Substitutions in a Nanobody Designed Against a DUF1090 Protein

The target is a DUF1090 family protein from Stutzerimonas urumqiensis: MRARLTLALTIATSLSLASLSGWCTAAPQDCAGERQRLSEAMKEARLAGDNVRLTRLEGELTALNEACRGLVPVQQNHAAIEAATREVSRHEAALRQALGRNDTAAIELNQRRLDRARRQLDALRGR

The starting nanobody, numbered sequentially along its chain: EVQLVESGGGLVQAGGSLRLSCVASGITFSSNLMAWYRQPPGNERDWVATIYNGWTFYADSVKGRFTVSRDNAKNTLYLQMNSLEPEDTATYYCWDKDNDIWGQGTLVTVSS

The predicted pose of the binder on its target:
């Protein structure tokens, strides 16, 4: 295991994590964000008619897509994600039971609980 | 302005069928909790059926006879009523829970 990778994964100094993208992680930490940045820059180059810049940006996008191929952020909180998934399922089941009885108070309550559980799960997944 | 307008009510013989429609205007209701209620003459409004996120639910008295569905492209909620009985006689209302609005109702009369 490389000490560089371990250091980058465990420290709140994420602003200085450029070196984290070394070997198989030459890709940036935020493939989606970098893809969006390049997409916006290419849009600007097209609007300005700057074909030299557009060609360079297309090369950068190709390189980004290759570096980010198949990569998914490592989920460091797997147990928490599984627990949150069970909470979503539990509140979904409670909501369906309330709907089946037309219990309007229970429907309201479990809609809110389900929304909260889904937001917590999305947050743990980085969504 | 958000409105729900029911239609399709009328007089039908016992054992017959009707399809009610509820057309929404002023909203997109694709994921809303929508329901059918009915009010028999001289009685309180009773729950009939609910549709929410592709799930459907029915009062015991109508299970197997009634089917709720929606067509999001037409902003329309449907209630297919089969094997109608005289006790199904009521004014039928659609309800959008998310906006808390009701339609004006459509009368269904089932003759024996």
């Amino acid at each position: 295991m490389r000490a560089r990778l371990t250091l980058a994964l465990t420290i709140a100094t994420s602003l200085s994590l450029a070196s984290l993208s070394g070997w198989c992680t030459a890709a940036p930490q935020d493939c989606a964000g970098e893809r969006q940045r390049l997409s916006e820059a290419m849009k600007e180059a097209r609007l300005a008619g700057d074909n030299v810049r557009l060609t360079r940006l297309e090369g950068e996008l190709t390189a980004l897509n290759e570096a980010c191929r198949g990569l998914v952020p490592v989920q460091q909180n797997h147990a928490a994600i599984e627990a949150a998934t069970r909470e979503v399922s539990r509140h979904e089941a409670a909501l369906r039971q309330a709907l089946g009885r037309n219990d309007t108070a229970a429907i309201e309550l479990n809609q809110r609980r389900l929304d909260r559980a889904r937001r917590q799960l999305d947050a743990l997944r980085g969504r | 302005e958000v409105q729900l307008v029911e239609s399709g009510g009328g007089l039908v013989q016992a054992g017959g069928s009707l399809r009610l429609s509820c057309v929404a205007s002023g909203i997109t209701f694709s994921s809303n909790l929508m329901a059918w209620y009915r009010q028999p003459p001289g009685n309180e409004r009773d729950w009939v059926a609910t549709i929410y996120n592709g799930w459907t639910f029915y009062a015991d008295s109508v299970k197997g006879r009634f089917t709720v569905s929606r067509d999001n492209a037409k902003n329309t909620l449907y209630l297919q009523m089969n094997s109608l009985e005289p006790e199904d006689t009521a004014t039928y209302y659609c309800w959008d829970k998310d906006n808390d609005i009701w339609g004006q109702g459509t009368l269904v009369t089932v003759s024996s």

All structures and binding outcomes here are computed predictions, not measurements.

Trial 1. Problem: The binder's Tyr52, in CDR2, rests against target Leu95 and Leu99. What does Tyr52Gly do? Solution: The modelled interface deteriorates sharply, and the variant cannot be placed reliably on the target. Removing the whole side chain probably takes away an anchor.

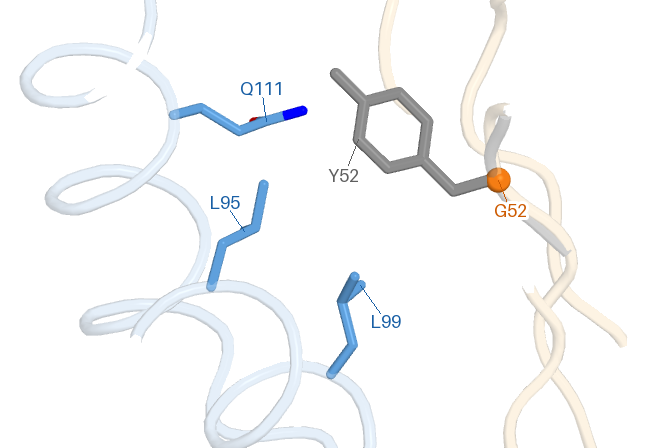
Tyr52Gly laid onto the earlier pose near Leu95, Leu99 and Gln111, with the old side chain gray, the new residue orange and target residues blue. The close-ups each come from a single predicted structure, whose polar contacts are dashed; the description keeps to bonds found in a majority of the models.

Trial 2. Problem: Phe57, also in the binder's CDR2, lies against target Arg96, Leu99 and Gly100. How does Phe57Ile compare? Solution: It is predicted to be tolerated, with no real gain, and is not kept. The binder repositions, and Ile57 meets target Leu95 and Arg96. One hydrophobic contact seems about as useful here as another.

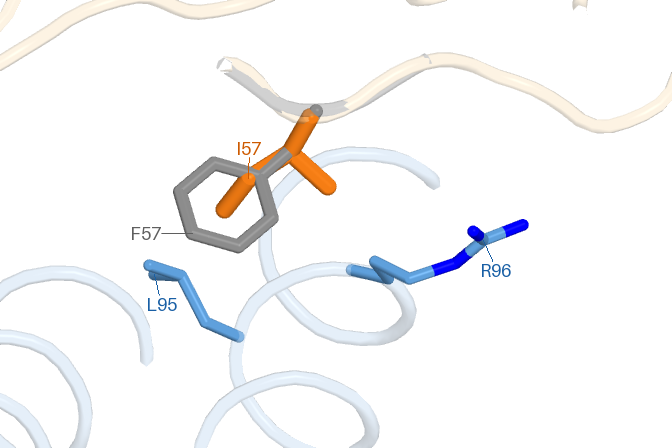
Phe57Ile beside target Leu95 and Arg96, with the old binder laid onto the new pose.

Trial 3. Problem: Phe57Glu puts a negative charge in place of the same ring, beside target Arg96, Leu99 and Gly100. What follows? Solution: Computed binding goes up, and this variant becomes the parent sequence. Glu57 lies along Arg96 and forms a salt bridge with it, a pairing unavailable to phenylalanine or isoleucine and the likely source of the gain. The binder also settles differently, its Leu33 trading target Leu99 for Leu95 and Gln111.

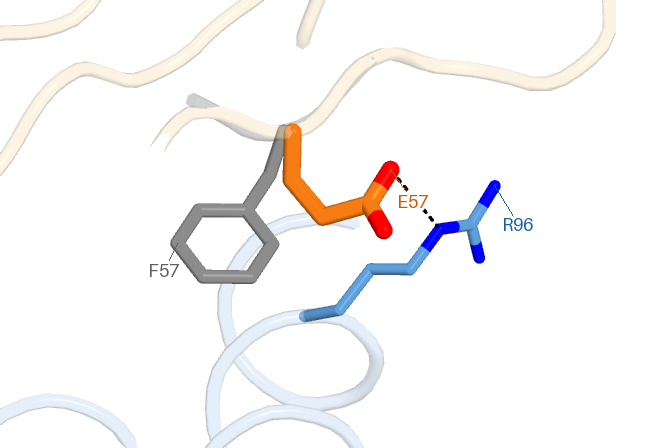
Phe57Glu beside target Arg96, with the old binder laid onto the new pose.

Trial 4. Problem: Glu57Asp shortens the binder side chain paired with target Arg96. Does length matter? Solution: The ranking is essentially unchanged, and Glu57 stays. Aspartate keeps both the contact and the salt bridge, suggesting that charge matters more than exact reach.

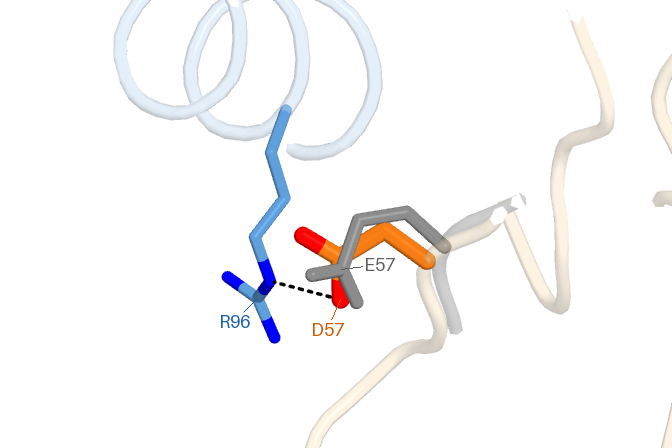
Glu57Asp beside target Arg96.

Trial 5. Problem: The binder's Thr50, in CDR2, touches target Leu99. How does Thr50Val fare? Solution: It is favored by the calculation and joins Glu57 in the parent sequence. Val50 still touches Leu99, and swapping a hydroxyl for a methyl probably suits that nonpolar neighbor. The gain comes even though binder Trp55 loses contact with Leu99 and binder Tyr37 loses a hydrogen bond to its backbone.

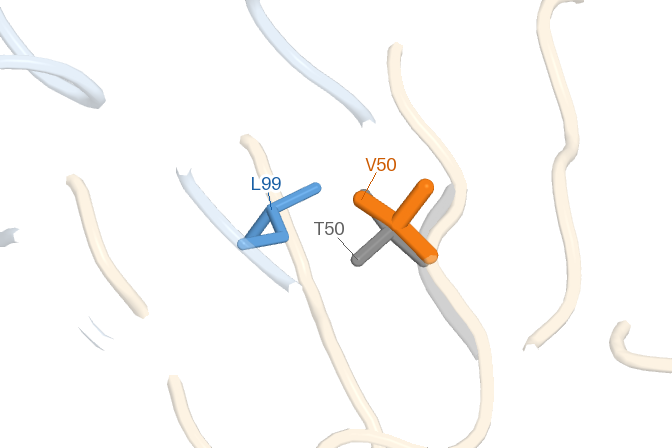
Thr50Val beside target Leu99.

Trial 6. Problem: In the current parent sequence, Tyr52 hydrogen-bonds to target Gln111 and Asp115 and lies against both, as well as Leu114. What is the effect of Tyr52Ile? Solution: Computed binding goes down steeply. Ile52 only grazes target Leu95 and Gln111, and binder Asp98 also loses its hydrogen bond to Gln111. A short, branched side chain apparently replaces neither the ring's surface nor its hydroxyl.

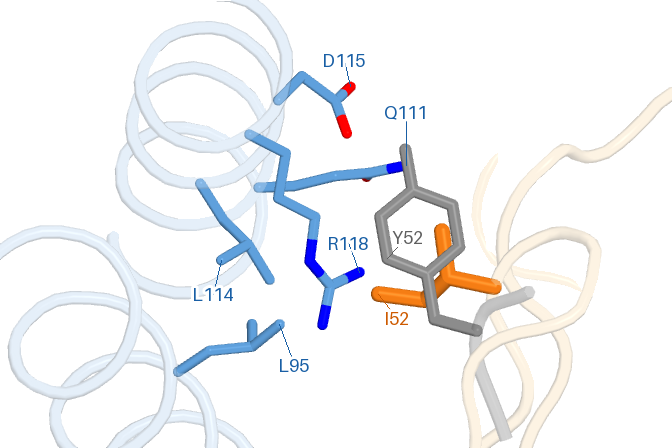
Tyr52Ile with target Leu95, Gln111, Leu114, Asp115 and Arg118.

Trial 7. Problem: The binder's Tyr58, in CDR2, hydrogen-bonds through its backbone to target Arg96. What happens with Tyr58His? Solution: The calculation finds little to choose between them, and Tyr58 remains. His58 makes the same bond, presumably because a main-chain contact depends little on the side chain.

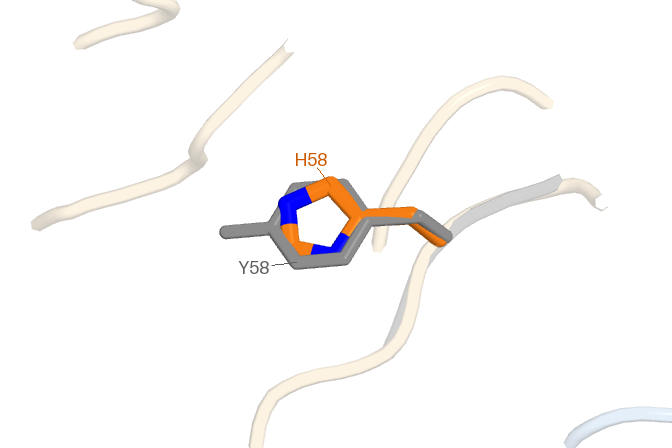
Tyr58His, with no target residue near enough to be drawn.

Trial 8. Problem: Tyr52Asp replaces the binder's ring at target Gln111, Leu114 and Asp115 with a short acid. How does it rank? Solution: It ranks far worse. Asp52 forms a salt bridge with target Arg118 but sits close to the like charge of Asp115. Repulsion probably adds to the cost of losing tyrosine's packing and hydrogen bonds.

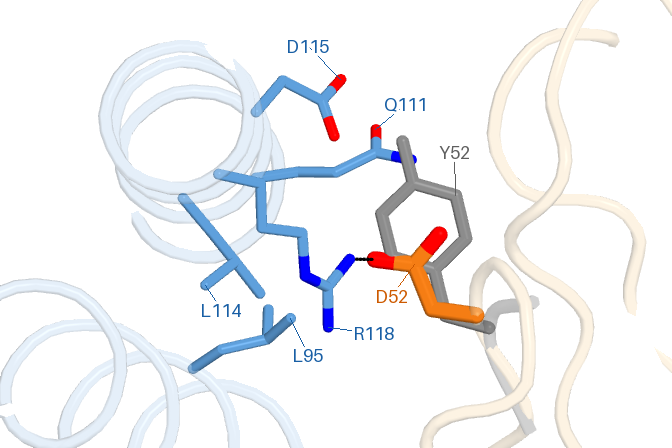
Tyr52Asp with target Leu95, Gln111, Leu114, Asp115 and Arg118.

Trial 9. Problem: Tyr52Ala leaves a methyl group where the binder meets target Gln111, Leu114 and Asp115. What is predicted? Solution: The substitution is predicted to be severely damaging. Ala52 scarcely reaches Gln111, and the binder moves, losing contacts with target Glu92, Arg96 and Gly100. The tyrosine may therefore help hold the rest of the interface in position.

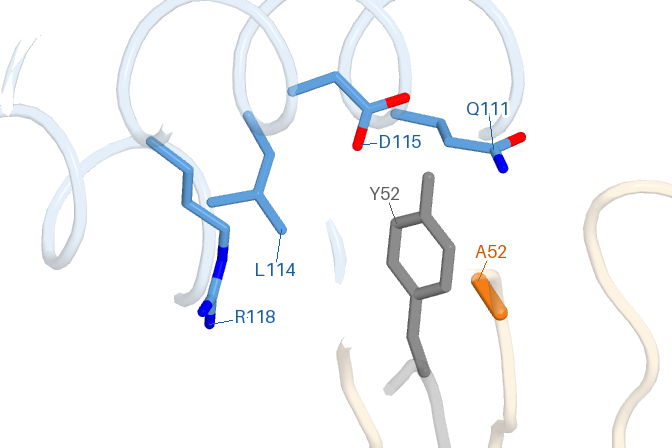
Tyr52Ala with target Gln111, Leu114, Asp115 and Arg118.

Trial 10. Problem: The binder's Trp55, in CDR2, covers target Glu92 and Leu95. What comes of Trp55Asn? Solution: The calculation strongly disfavors it. Asn55 hydrogen-bonds to target Arg118, but the binder slides and its Tyr52 loses the hydrogen bonds to Gln111 and Asp115. A small amide seems a poor exchange for a broad ring over the helix surface.

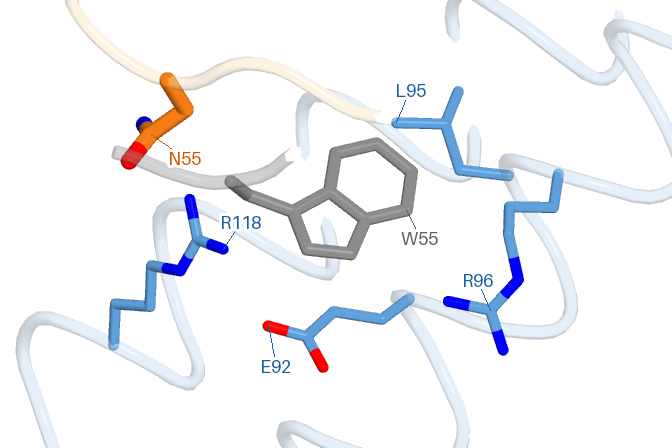
Trp55Asn with target Glu92, Leu95, Arg96 and Arg118.

Trial 11. Problem: Tyr52Arg brings a positive charge to the binder position touching target Gln111, Leu114 and Asp115. Which way does computed binding move? Solution: It goes down by a wide margin. Arg52 does form a salt bridge with Asp115 and touches Gln111, but the Leu114 contact and tyrosine's hydrogen bonds are gone. Binder Lys97 and Asp98 also lose contacts with Gln111. Complementary charge apparently cannot replace the ring's fit.

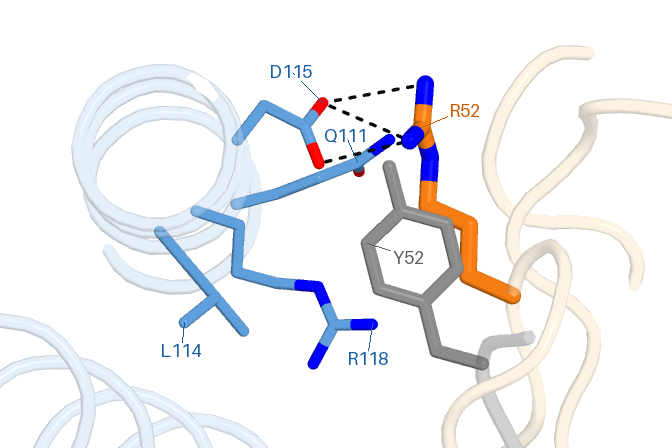
Tyr52Arg with target Gln111, Leu114, Asp115 and Arg118.

Trial 12. Problem: The binder's Lys97, in CDR3, runs along target Ile107, Glu108 and Gln111, with a salt bridge to Glu108 and a hydrogen bond to Gln111. What does Lys97Ile do? Solution: The modelled interface deteriorates badly. The binder adopts another pose, in which Ile97 merely brushes target Arg35 and Gln36. Isoleucine can make neither polar bond, which probably explains the loss.

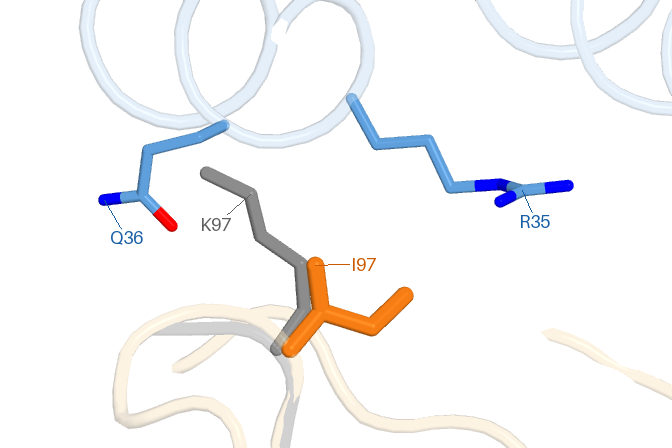
Lys97Ile near target Arg35 and Gln36, with the old binder laid onto the new pose.

Trial 13. Problem: Tyr52Gln offers a flexible amide in place of the binder ring that contacts target Gln111, Leu114 and Asp115. How does it fare? Solution: This variant ranks much worse. Gln52 hydrogen-bonds to target Arg118 and retains none of tyrosine's contacts, so hydrogen-bonding ability alone appears insufficient.

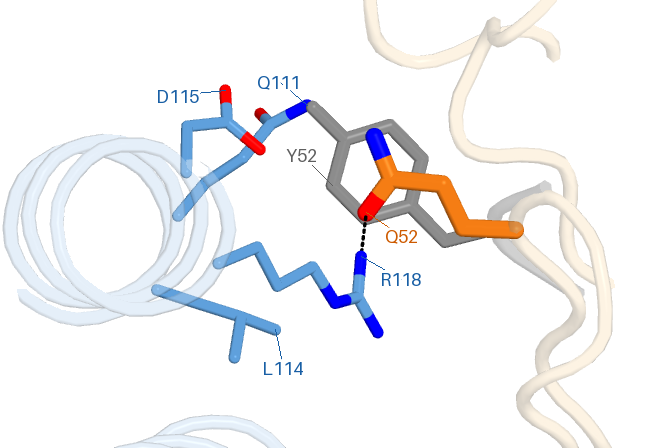
Tyr52Gln with target Gln111, Leu114, Asp115 and Arg118.

Trial 14. Problem: Glu57Tyr exchanges the binder's salt-bridge partner for target Arg96 for a polar aromatic residue. What is the outcome? Solution: It is heavily disfavored by the calculation. The binder shifts, with Tyr57 lying against target Glu92, Leu95 and Leu114 and hydrogen-bonding to Arg118. These new contacts seem not to repay the lost salt bridge and the loss of binder Tyr52's hydrogen bond to Gln111.

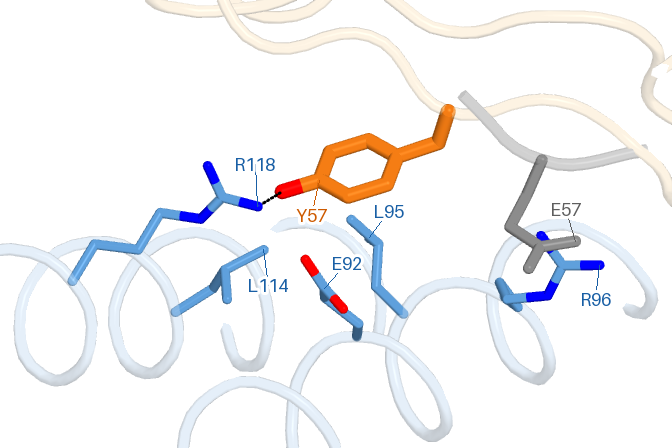
Glu57Tyr with target Glu92, Leu95, Arg96, Leu114 and Arg118.

Trial 15. Problem: The binder's Leu33, in CDR1, touches target Leu95 and Gln111. What does the larger side chain of Leu33Trp bring? Solution: Computed binding drops substantially. Trp33 adds contacts with target Leu99 and Ile107, but three CDR3 residues give way: Trp95 leaves Ile107, Lys97 no longer lies against Glu108, and Asp98 loses its hydrogen bond to Gln111. The extra bulk probably crowds that loop.

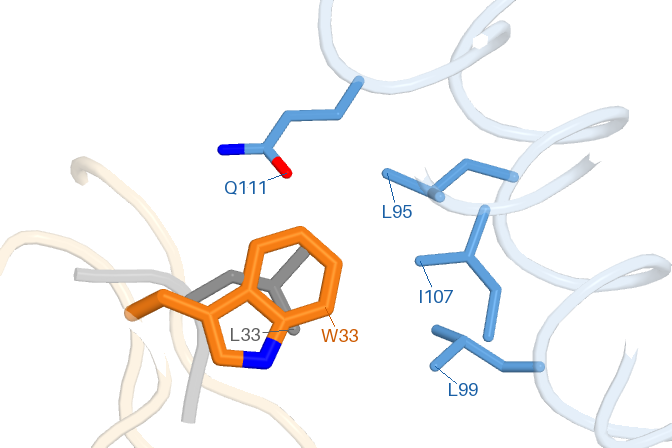
Leu33Trp with target Leu95, Leu99, Ile107 and Gln111.

Trial 16. Problem: Tyr52Phe removes only the binder hydroxyl, from a residue that hydrogen-bonds to target Gln111 and Asp115. Does it matter? Solution: The variant ranks worse, though less drastically than the earlier ones at this position. Phe52 still lies against Gln111, Leu114 and Asp115, and it also touches target Arg118 and hydrogen-bonds to it through the backbone. The ring thus seems to supply much of tyrosine's value, with the hydroxyl adding more.

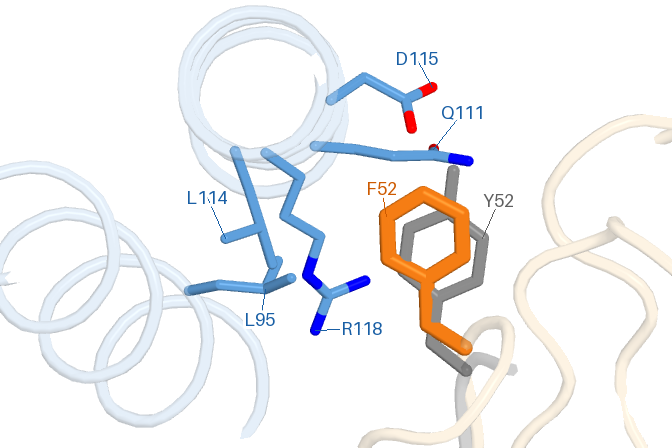
Tyr52Phe with target Leu95, Gln111, Leu114, Asp115 and Arg118.

Trial 17. Problem: Trp55Lys places a long, positively charged binder side chain where the ring meets target Glu92 and Leu95. What results? Solution: It is predicted to be very damaging. Lys55 forms no salt bridge with Glu92 and instead rests against target Arg118, while binder Tyr58 loses its backbone bond to Arg96. As with asparagine, losing the broad aromatic surface is the likely cause.

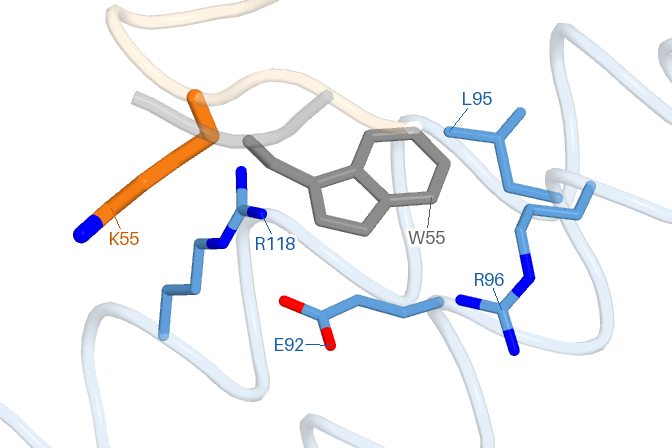
Trp55Lys with target Glu92, Leu95, Arg96 and Arg118.

Trial 18. Problem: Tyr52Leu sets an aliphatic binder side chain against target Gln111, Leu114 and Asp115. How does it compare with the parent sequence? Solution: The modelled interface deteriorates clearly, but not severely. Leu52 makes only light contact with those residues and Leu95, without tyrosine's hydrogen bonds. It may fill the space better than isoleucine does, though such faint contacts do not fully explain the difference.

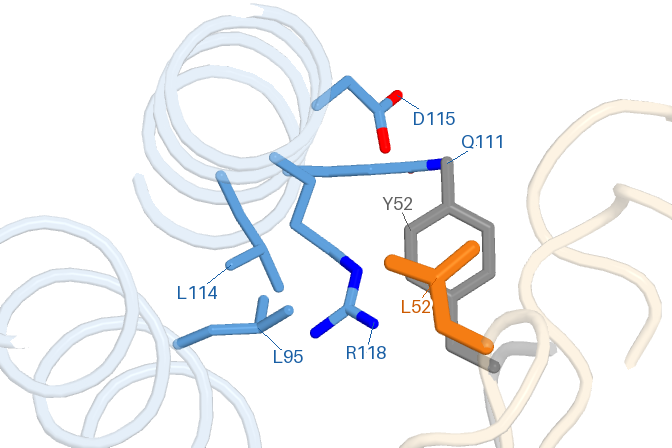
Tyr52Leu with target Leu95, Gln111, Leu114, Asp115 and Arg118.

The best design overall carries Phe57Glu and Thr50Val, ranks far better than the start, and has a confidently predicted interface: EVQLVESGGGLVQAGGSLRLSCVASGITFSSNLMAWYRQPPGNERDWVAVIYNGWTEYADSVKGRFTVSRDNAKNTLYLQMNSLEPEDTATYYCWDKDNDIWGQGTLVTVSS

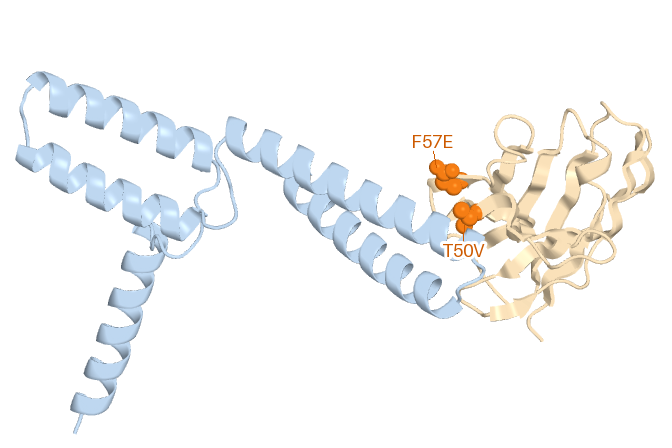
The final complex, with the target pale blue, the binder pale orange and the side chains that differ from the start shown as orange spheres.

Against this largely helical site, the predictions favor nonpolar cover for the target's leucines, combined with well-placed polar partners. Binder position 57 does best with an acid, glutamate or aspartate, paired with target Arg96. Position 50 prefers valine to threonine against Leu99. Position 52 wants tyrosine, which both covers Leu114 and hydrogen-bonds to Gln111 and Asp115; phenylalanine and leucine are the least costly of the replacements tried. The calculations also favor keeping Trp55 over Glu92 and Leu95, Lys97 beside Glu108 and Gln111, and the moderately sized Leu33 against Leu95. Position 58 contributes through its backbone and accepts histidine.

The predictions argue against small, charged or amide side chains or isoleucine at 52, asparagine or lysine at 55, tyrosine at 57, tryptophan at 33 and isoleucine at 97. They also discourage trading established contacts for one with target Arg118, since every substituted residue that reaches it belongs to a lower-ranking variant.